Engineer: The target is a DinB-like domain-containing protein from Propionibacteriaceae.

Target sequence: MSDATVILHDLVGRIRDEAASVCDGLAEEHARYQVNPGTNTICWLLWHTAREIDSQIHQALGGPQLWDEWADRLGLSLPPARLGSGATGYGQNPDDVIYVVAPVDDLLEYLTETCDETDALIDGLGVDDLGRIIDAAWNPPVTLSVRLVSILADALQHIGQAALVRGVAERATAE

Starting binder sequence: MTYLEKILADPEDAQHVVIALYQYADDNGGKSGDNAERAADILADLIDGETVSDEDREFLVDEMKRLYHHLI

Folding the sequences together gives this model.
């Protein structure tokens, strides 16, 4: 039995659980808080995390992005051209971060559905799939397993940033 | 084929690396961010067909190796 799938599910679970923890009891005004001008908000971090997983998991494993439906459901005020590359936040102008706003519960639902889809797609993978080289330009070459770890590790880092921003926002308003 | 030649073989992939290096520089201050920005500038020049010094090529390769896990 391949233990690699168990490890990948554990990473997805950590993202899901930490995102839920960051959002539990979170005030909407704190979700829009910036530590400094141009820095990431919790709204942006939740959205970006879901977008990066959704985009990259489906690029690697196939299937349509959940964004095809979620773009309308979130109703973000910025046009796609101002949402970064592929409307993922990647390369987005820092001045536009504050305009990525939606209800926290909607952002968490999108991220949670993205995690659930990722778990379902991982369940379809065998050991031979995980060892397959998917990008030979790098040194060492990138296997599917390494790409999946890269996606999920980056997502967890972003949720860690959201937790820090929440703590700062709440302390700034406790005075 | 060298590591850098492999990356440059697909200009779209190479441009993605440029964007990733600039994003890292924006997210990380200090020397680590400054080095990523310099590497991004060098790679952008190579994509545009500019010549760069051997020192700049080596710096770029070293930075891509240092940031491997952020770039893939």
């Amino acid at each position: 039995m391949s233990d690699a799938t168990v490890i990948l599910h554990d990473l997805v679970g950590r993202i899901r659980d930490e995102a839920a923890s960051v959002c539990d009891g979170l005030a909407e005004e704190h979700a829009r808080y910036q530590v400094n001008p141009g820095t990431n908000t919790i709204c942006w971090l939740l959205w970006h995390t879901a977008r990066e997983i959704d985009s990259q998991i489906h690029q690697a494993l196939g299937g349509p992005q959940l964004w095809d439906e979620w773009a309308d459901r979130l109703g973000l005020s910025l046009p796609p051209a101002r949402l970064g590359s592929g409307a993922t936040g990647y390369g987005q102008n820092p001045d536009d971060v504050i305009y990525v706003v939606a209800p926290v519960d909607d952002l968490l639902e999108y991220l949670t559905e993205t995690c659930d889809e990722t778990d379902a797609l991982i369940d379809g993978l065998g050991v031979d799939d995980l060892g397959r080289i998917i990008d030979a330009a790098w040194n060492p070459p990138v296997t599917l397993s390494v790409r999946l770890v890269s996606i999920l590790a980056d997502a967890l880092q972003h949720i860690g940033q959201a937790a820090l921003v929440r703590g700062v926002a709440e302390r700034a308003t406790a005075e | 084929m060298t590591y850098l030649e492999k990356i440059l073989a697909d200009p779209e992939d190479a441009q993605h690396v440029v964007i990733a290096l600039y994003q890292y520089a924006d997210d990380n201050g200090g020397k680590s961010g400054d080095n990523a920005e310099r590497a991004a500038d060098i790679l952008a020049d190579l994509i545009d067909g500019e010549t760069v010094s051997d020192e700049d090529r080596e710096f770029l390769v070293d930075e891509m190796k240092r940031l491997y896990h952020h770039l893939i």

Analyst: All structures and binding effects here are computed predictions, not measurements.

Engineer: What does Y68V do? This tyrosine, in the binder's fourth helix, lies against target W138, N139 and P140 and hydrogen-bonds to the P140 backbone.

Analyst: Predicted affinity falls sharply, and no reliable bound arrangement emerges. Valine has neither the ring nor the hydroxyl, so it probably gives up both packing and the hydrogen bond. The starting design remains the current lead.

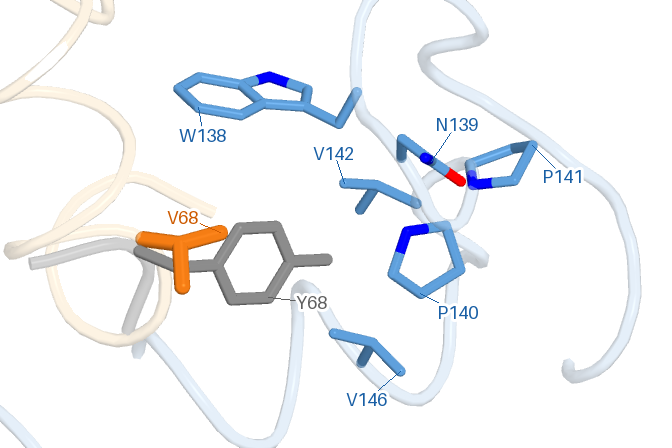
Y68V beside target W138, N139 and P140, with the old side chain gray, the new one orange and target residues blue. These views use one predicted model apiece and draw its polar contacts as dashes; only those that persist from model to model count as bonds in the text.

Engineer: And D26H, in the second helix? The aspartate has no consistent partner on the target.

Analyst: Predicted affinity holds about level. The histidine reaches target P94, but that contact seems to add little, and the swap is not kept.

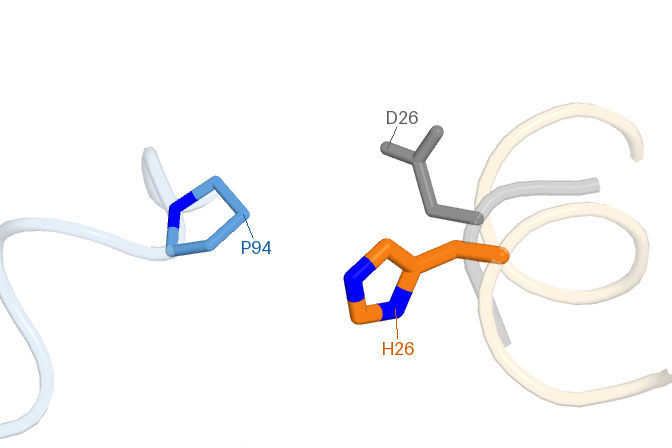
D26H with target P94.

Engineer: In the first helix, binder Y3 rests against target W138 and N139. How does Y3M fare?

Analyst: Predicted affinity rises, making this the current lead. Methionine keeps only the W138 contact, and the binder shifts: its A20 loses a backbone hydrogen bond to target Y90, and its D13 comes near the like-charged target D135. A flexible side chain may let the binder settle better, but the contacts don't explain the gain.

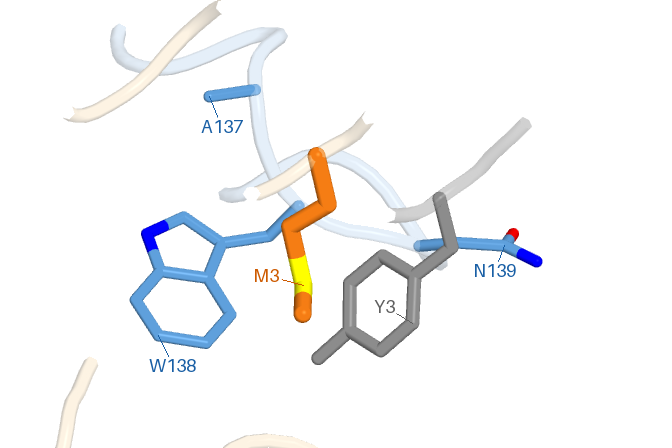
Y3M with target A137, W138 and N139.

Engineer: What about I72V? The binder's terminal isoleucine touches target W138, V142 and V146, and its backbone hydrogen-bonds to target R147.

Analyst: There is little change in predicted affinity, so I72 stays. Valine loses V146 but keeps the rest, which suggests a smaller branched hydrophobic residue is enough.

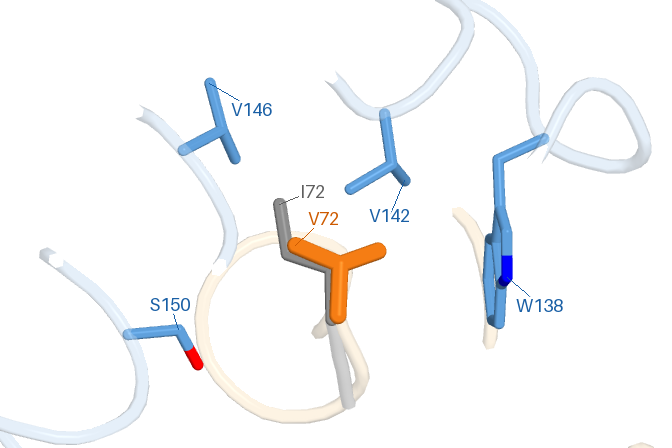
I72V with target W138, V142 and V146.

Engineer: Take H16L+D27N+L71Y. In the second helix, H16 grazes target Q56, while D27 hydrogen-bonds to target H158 near the negative D154. In the fourth, L71 leans on target W138.

Analyst: Predicted affinity falls steeply, and the binder cannot be placed with confidence. A bulky, more polar tyrosine may fit poorly beside W138, but any of the three swaps could be responsible. None is kept.

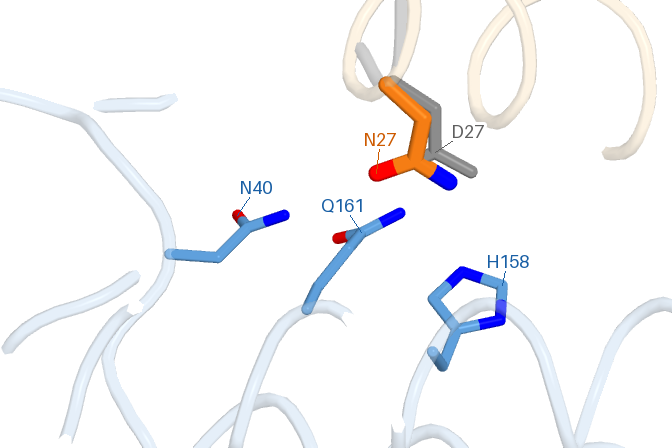
D27N laid onto the earlier design's pose, with target N40, H158 and Q161.

Engineer: How about I7V+V17I+L71I? These binder residues meet target W138 from three different helices.

Analyst: The design is dropped after a large fall in predicted affinity, with no dependable complex to inspect. All three positions stay hydrophobic, so side-chain shape around the tryptophan probably matters, though the effects cannot be separated.

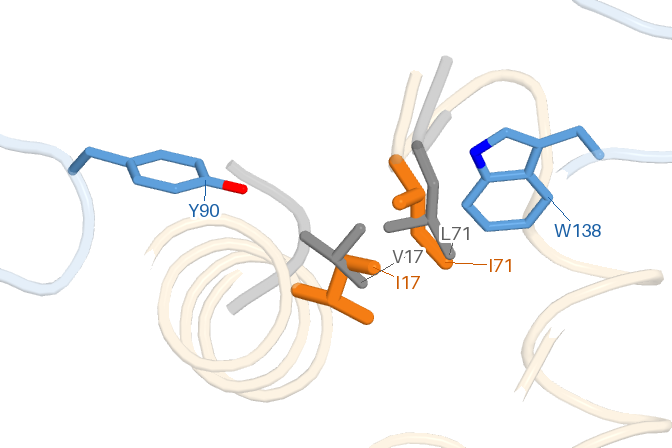
V17I+L71I with target Y90 and W138.

Engineer: D13K+Q23E+D26H changes the second helix. Binder D13 sits near target D135, Q23 contacts target Y90, and D26 has no stable contact. What happens?

Analyst: Predicted affinity rises strongly, and all three swaps join Y3M in the current lead. K13 forms a salt bridge with D135 and touches target A137. E23 still meets Y90, and H26 finds no steady partner. Turning repulsion into attraction is a plausible reason, although D13K is not tested alone.

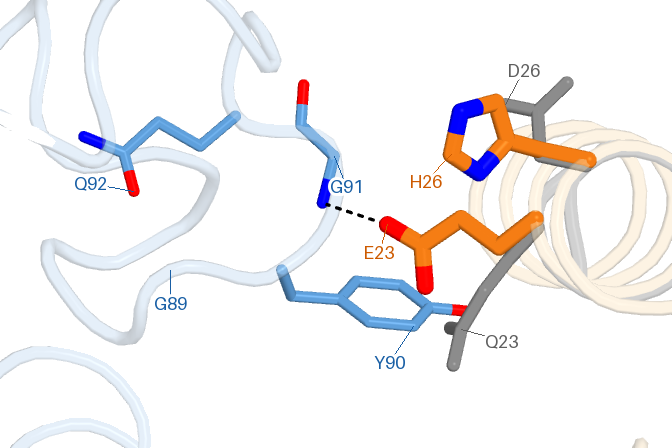
Q23E+D26H near target Y90, G91 and Q92, with the old binder laid onto the new pose.

Engineer: What does I72Q do to that design? The isoleucine now touches target W138 and V142, with its backbone bonded to R147.

Analyst: Predicted affinity falls, so isoleucine stays. Glutamine keeps those contacts, while binder Y68 gains target V142 and binder K13 loses target A137. A polar amide probably suits this hydrophobic patch less well.

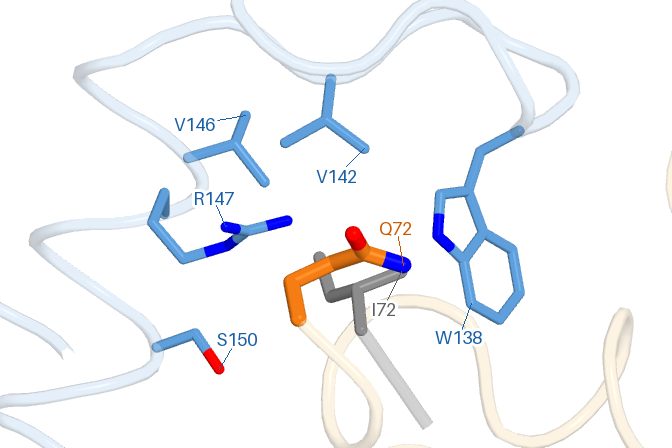
I72Q with target W138, V142 and R147.

Engineer: And I72V in this background, starting from those same contacts?

Analyst: Predicted affinity is essentially unchanged, and the current lead stands. Valine preserves all three contacts, although binder H16 slips off target Y90. It apparently supplies enough hydrophobic surface without offering any advantage.

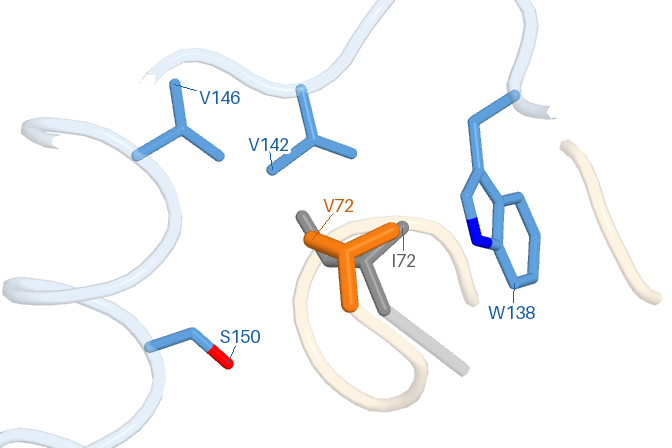
I72V beside target W138, V142, V146 and S150.

Engineer: Consider K13L+L71I+I72V. Binder K13 pairs with target D135 and touches A137, L71 meets target W138, and I72 contacts target W138, V142 and R147.

Analyst: Predicted affinity falls a long way, and the design is set aside. I71 and V72 keep their partners, but L13 only brushes D135, A137 and W138. Since I72V alone is neutral, the lost salt bridge, the altered branching at 71, or both are the likely cause.

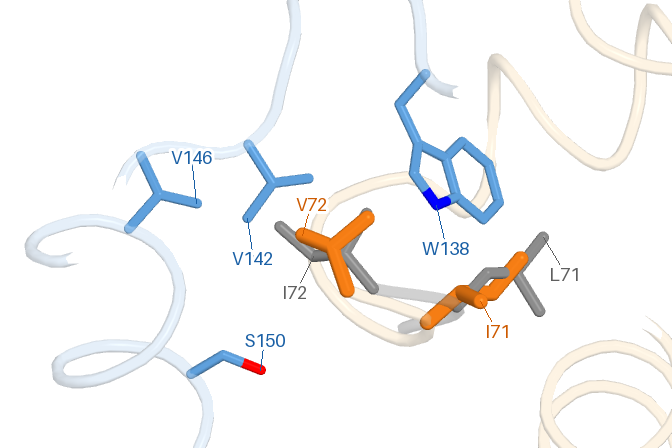
L71I+I72V with target W138 and V142.

Engineer: What about M3S+E23L+Y68V? M3 touches target W138, E23 touches target Y90, and Y68 lies against target W138 and P140, bonding to the latter's backbone.

Analyst: This brings a steep fall in predicted affinity, and nothing carries forward. S3 trades W138 for a hydrogen bond to the target's A137 backbone, L23 stays on Y90, and V68 retains only W138. The earlier Y68V result makes that swap a suspect, but the others may contribute.

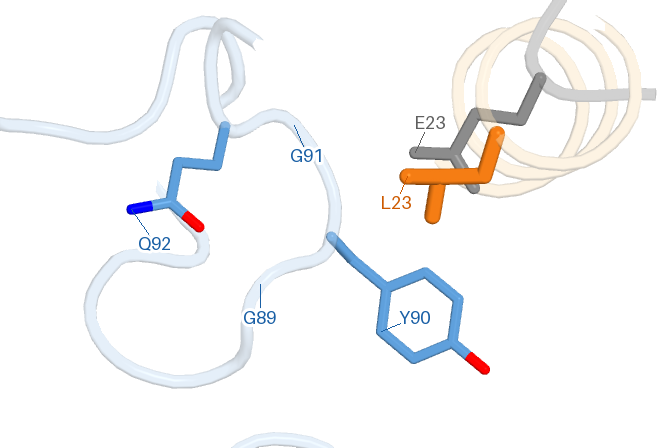
E23L with target G89, Y90, G91 and Q92.

Engineer: How does Y68T do alone, replacing the tyrosine against target W138 and P140?

Analyst: Predicted affinity falls heavily, so Y68 is retained. Threonine touches W138 but loses P140 and the hydrogen bond. Binder K13 and H16 also lose target A137 and Y90, respectively. Threonine has a hydroxyl, but like valine it is probably too short to span the gap.

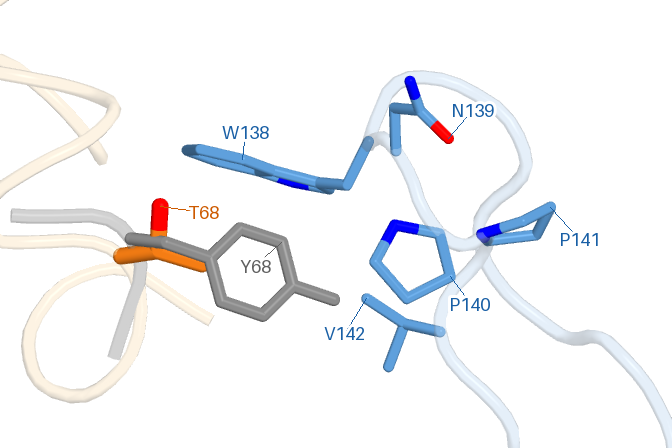
Y68T with target W138, N139 and P140.

Engineer: What does I72F give, where the isoleucine meets target W138, V142 and R147?

Analyst: A large fall in predicted affinity rules it out. Phenylalanine keeps those partners, but the binder shifts and its K13 leaves target A137. The ring may be too bulky to fit without disturbing the rest of the interface.

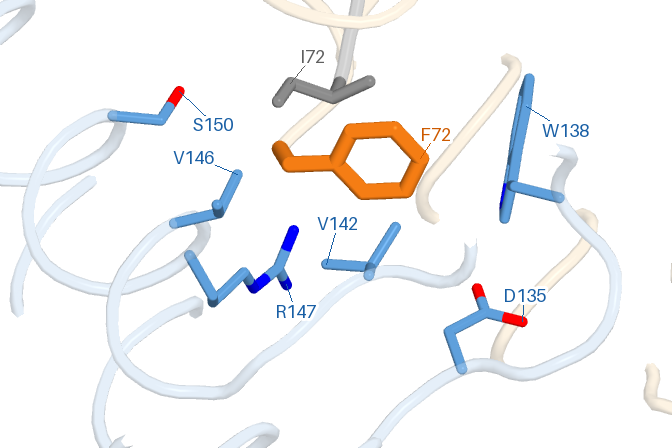
I72F with target D135, W138, V142 and R147.

Engineer: And I72S, from the same isoleucine contacts?

Analyst: With serine, predicted affinity falls, and I72 stays. Only W138 remains in contact, as V142 and the backbone bond to R147 are lost. A small polar side chain probably anchors the binder's end poorly.

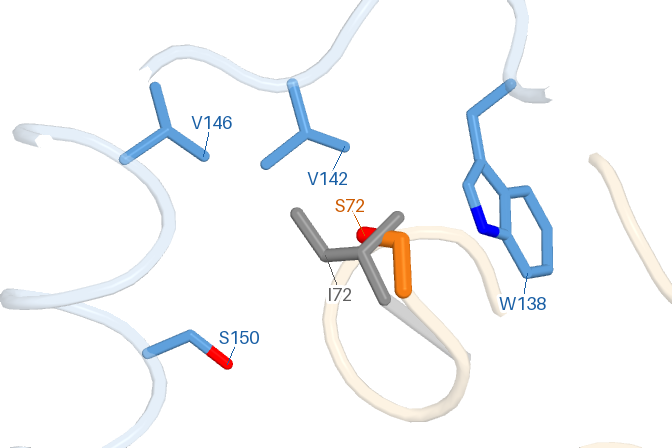
I72S with target W138, V142 and V146.

Engineer: Binder H16 sits against target Y90 in the current lead. What happens with H16Y?

Analyst: Predicted affinity falls, so histidine is kept. The new tyrosine only skims target Q56 and Y90, suggesting that the larger ring cannot settle where histidine does.

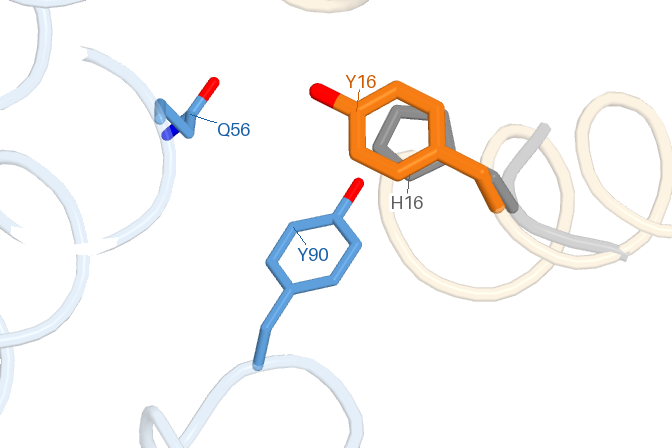
H16Y with target Q56 and Y90.

Engineer: What about I7V by itself? This first-helix isoleucine contacts target W138.

Analyst: Predicted affinity hardly moves, and the current lead is unchanged. Valine makes only glancing contact with target A137 and W138, and binder H16 loses target Y90. This tolerance suggests the fall with I7V+V17I+L71I comes from the other swaps or from their combination.

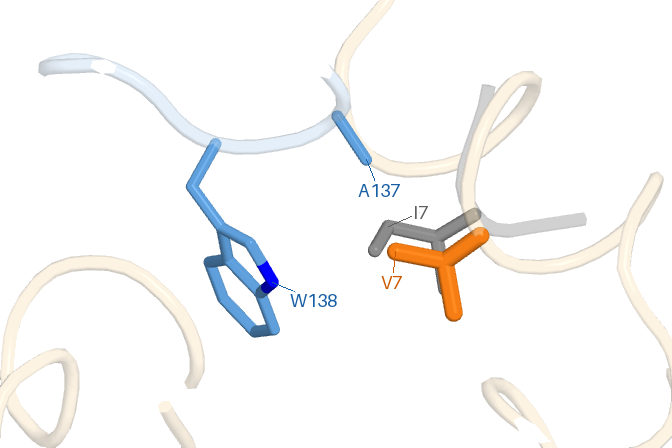
I7V with target A137 and W138.

Engineer: And L71F, where the leucine lies against target W138?

Analyst: Predicted affinity falls, and leucine stays. Phenylalanine still meets W138, and binder I72 gains contact with target V146 and a backbone hydrogen bond to target S150. However, binder M64 loses W138, so the ring may disrupt packing around the tryptophan by more than the new contacts repay.

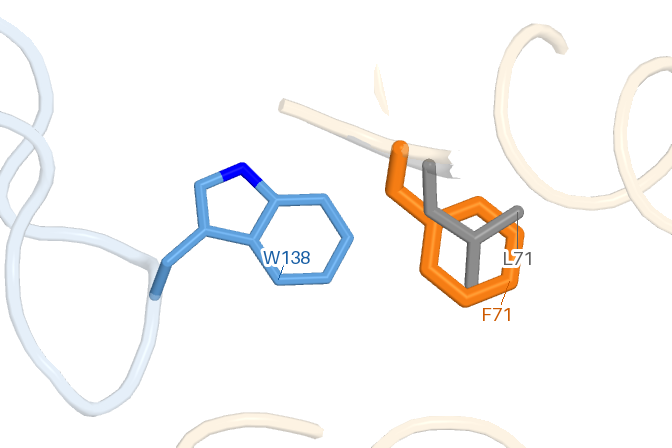
L71F with target W138.

Engineer: In the second helix, binder I19 touches target Y90 and G91. How does I19G fare?

Analyst: Predicted affinity rises, and this becomes the current lead. G19 forms a backbone-to-backbone hydrogen bond with G91. Binder A20 now meets target Y90, binder E23 reaches target H48, and binder D27 hydrogen-bonds to target Q161. Glycine usually costs helix stability, but removing the side chain probably lets this helix approach the target more closely.

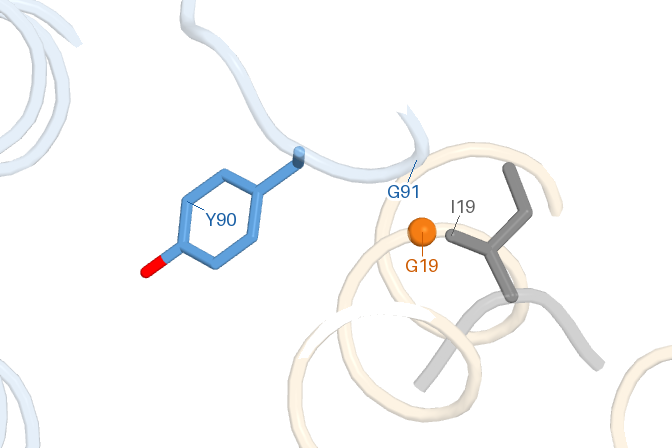
I19G with target Y90 and G91.

Engineer: Which design is best overall?

Analyst: The one carrying Y3M+D13K+I19G+Q23E+D26H. Its predicted affinity is far above that of the start, and its interface is modelled with confidence.

Final sequence: MTMLEKILADPEKAQHVVGALYEYAHDNGGKSGDNAERAADILADLIDGETVSDEDREFLVDEMKRLYHHLI

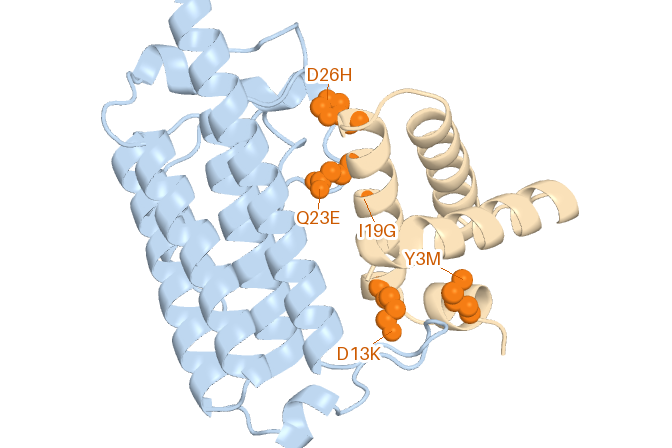
The whole final complex, with the target pale blue, the binder pale orange and side chains that differ from the start as orange spheres.

Engineer: So what does this target want from a binder?

Analyst: The predictions favor a fitted hydrophobic pocket around the target's loop residue W138, built from binder M3, I7, V17, M64, Y68, L71 and I72. Tyrosine suits 68, where it also reaches the target's P140 backbone. Methionine is preferred to tyrosine at 3, and leucine to phenylalanine at 71. Positions 7 and 72 each accept isoleucine or valine.

Along the second helix, they favor histidine at 16 against target Y90 and glycine at 19 against target G91. Lysine at 13, opposite target D135, also looks favorable, though the evidence comes from combined swaps. In the final model, binder E23 hydrogen-bonds to target H48 and H158, binder H26 to the target's G38 backbone, and binder D27 to target N40 and Q161, but the separate value of these bonds is unknown.

The predictions argue against short side chains at 68, polar ones at 72, larger aromatic rings at 16, 71 or 72, and probably a negative charge facing target D135.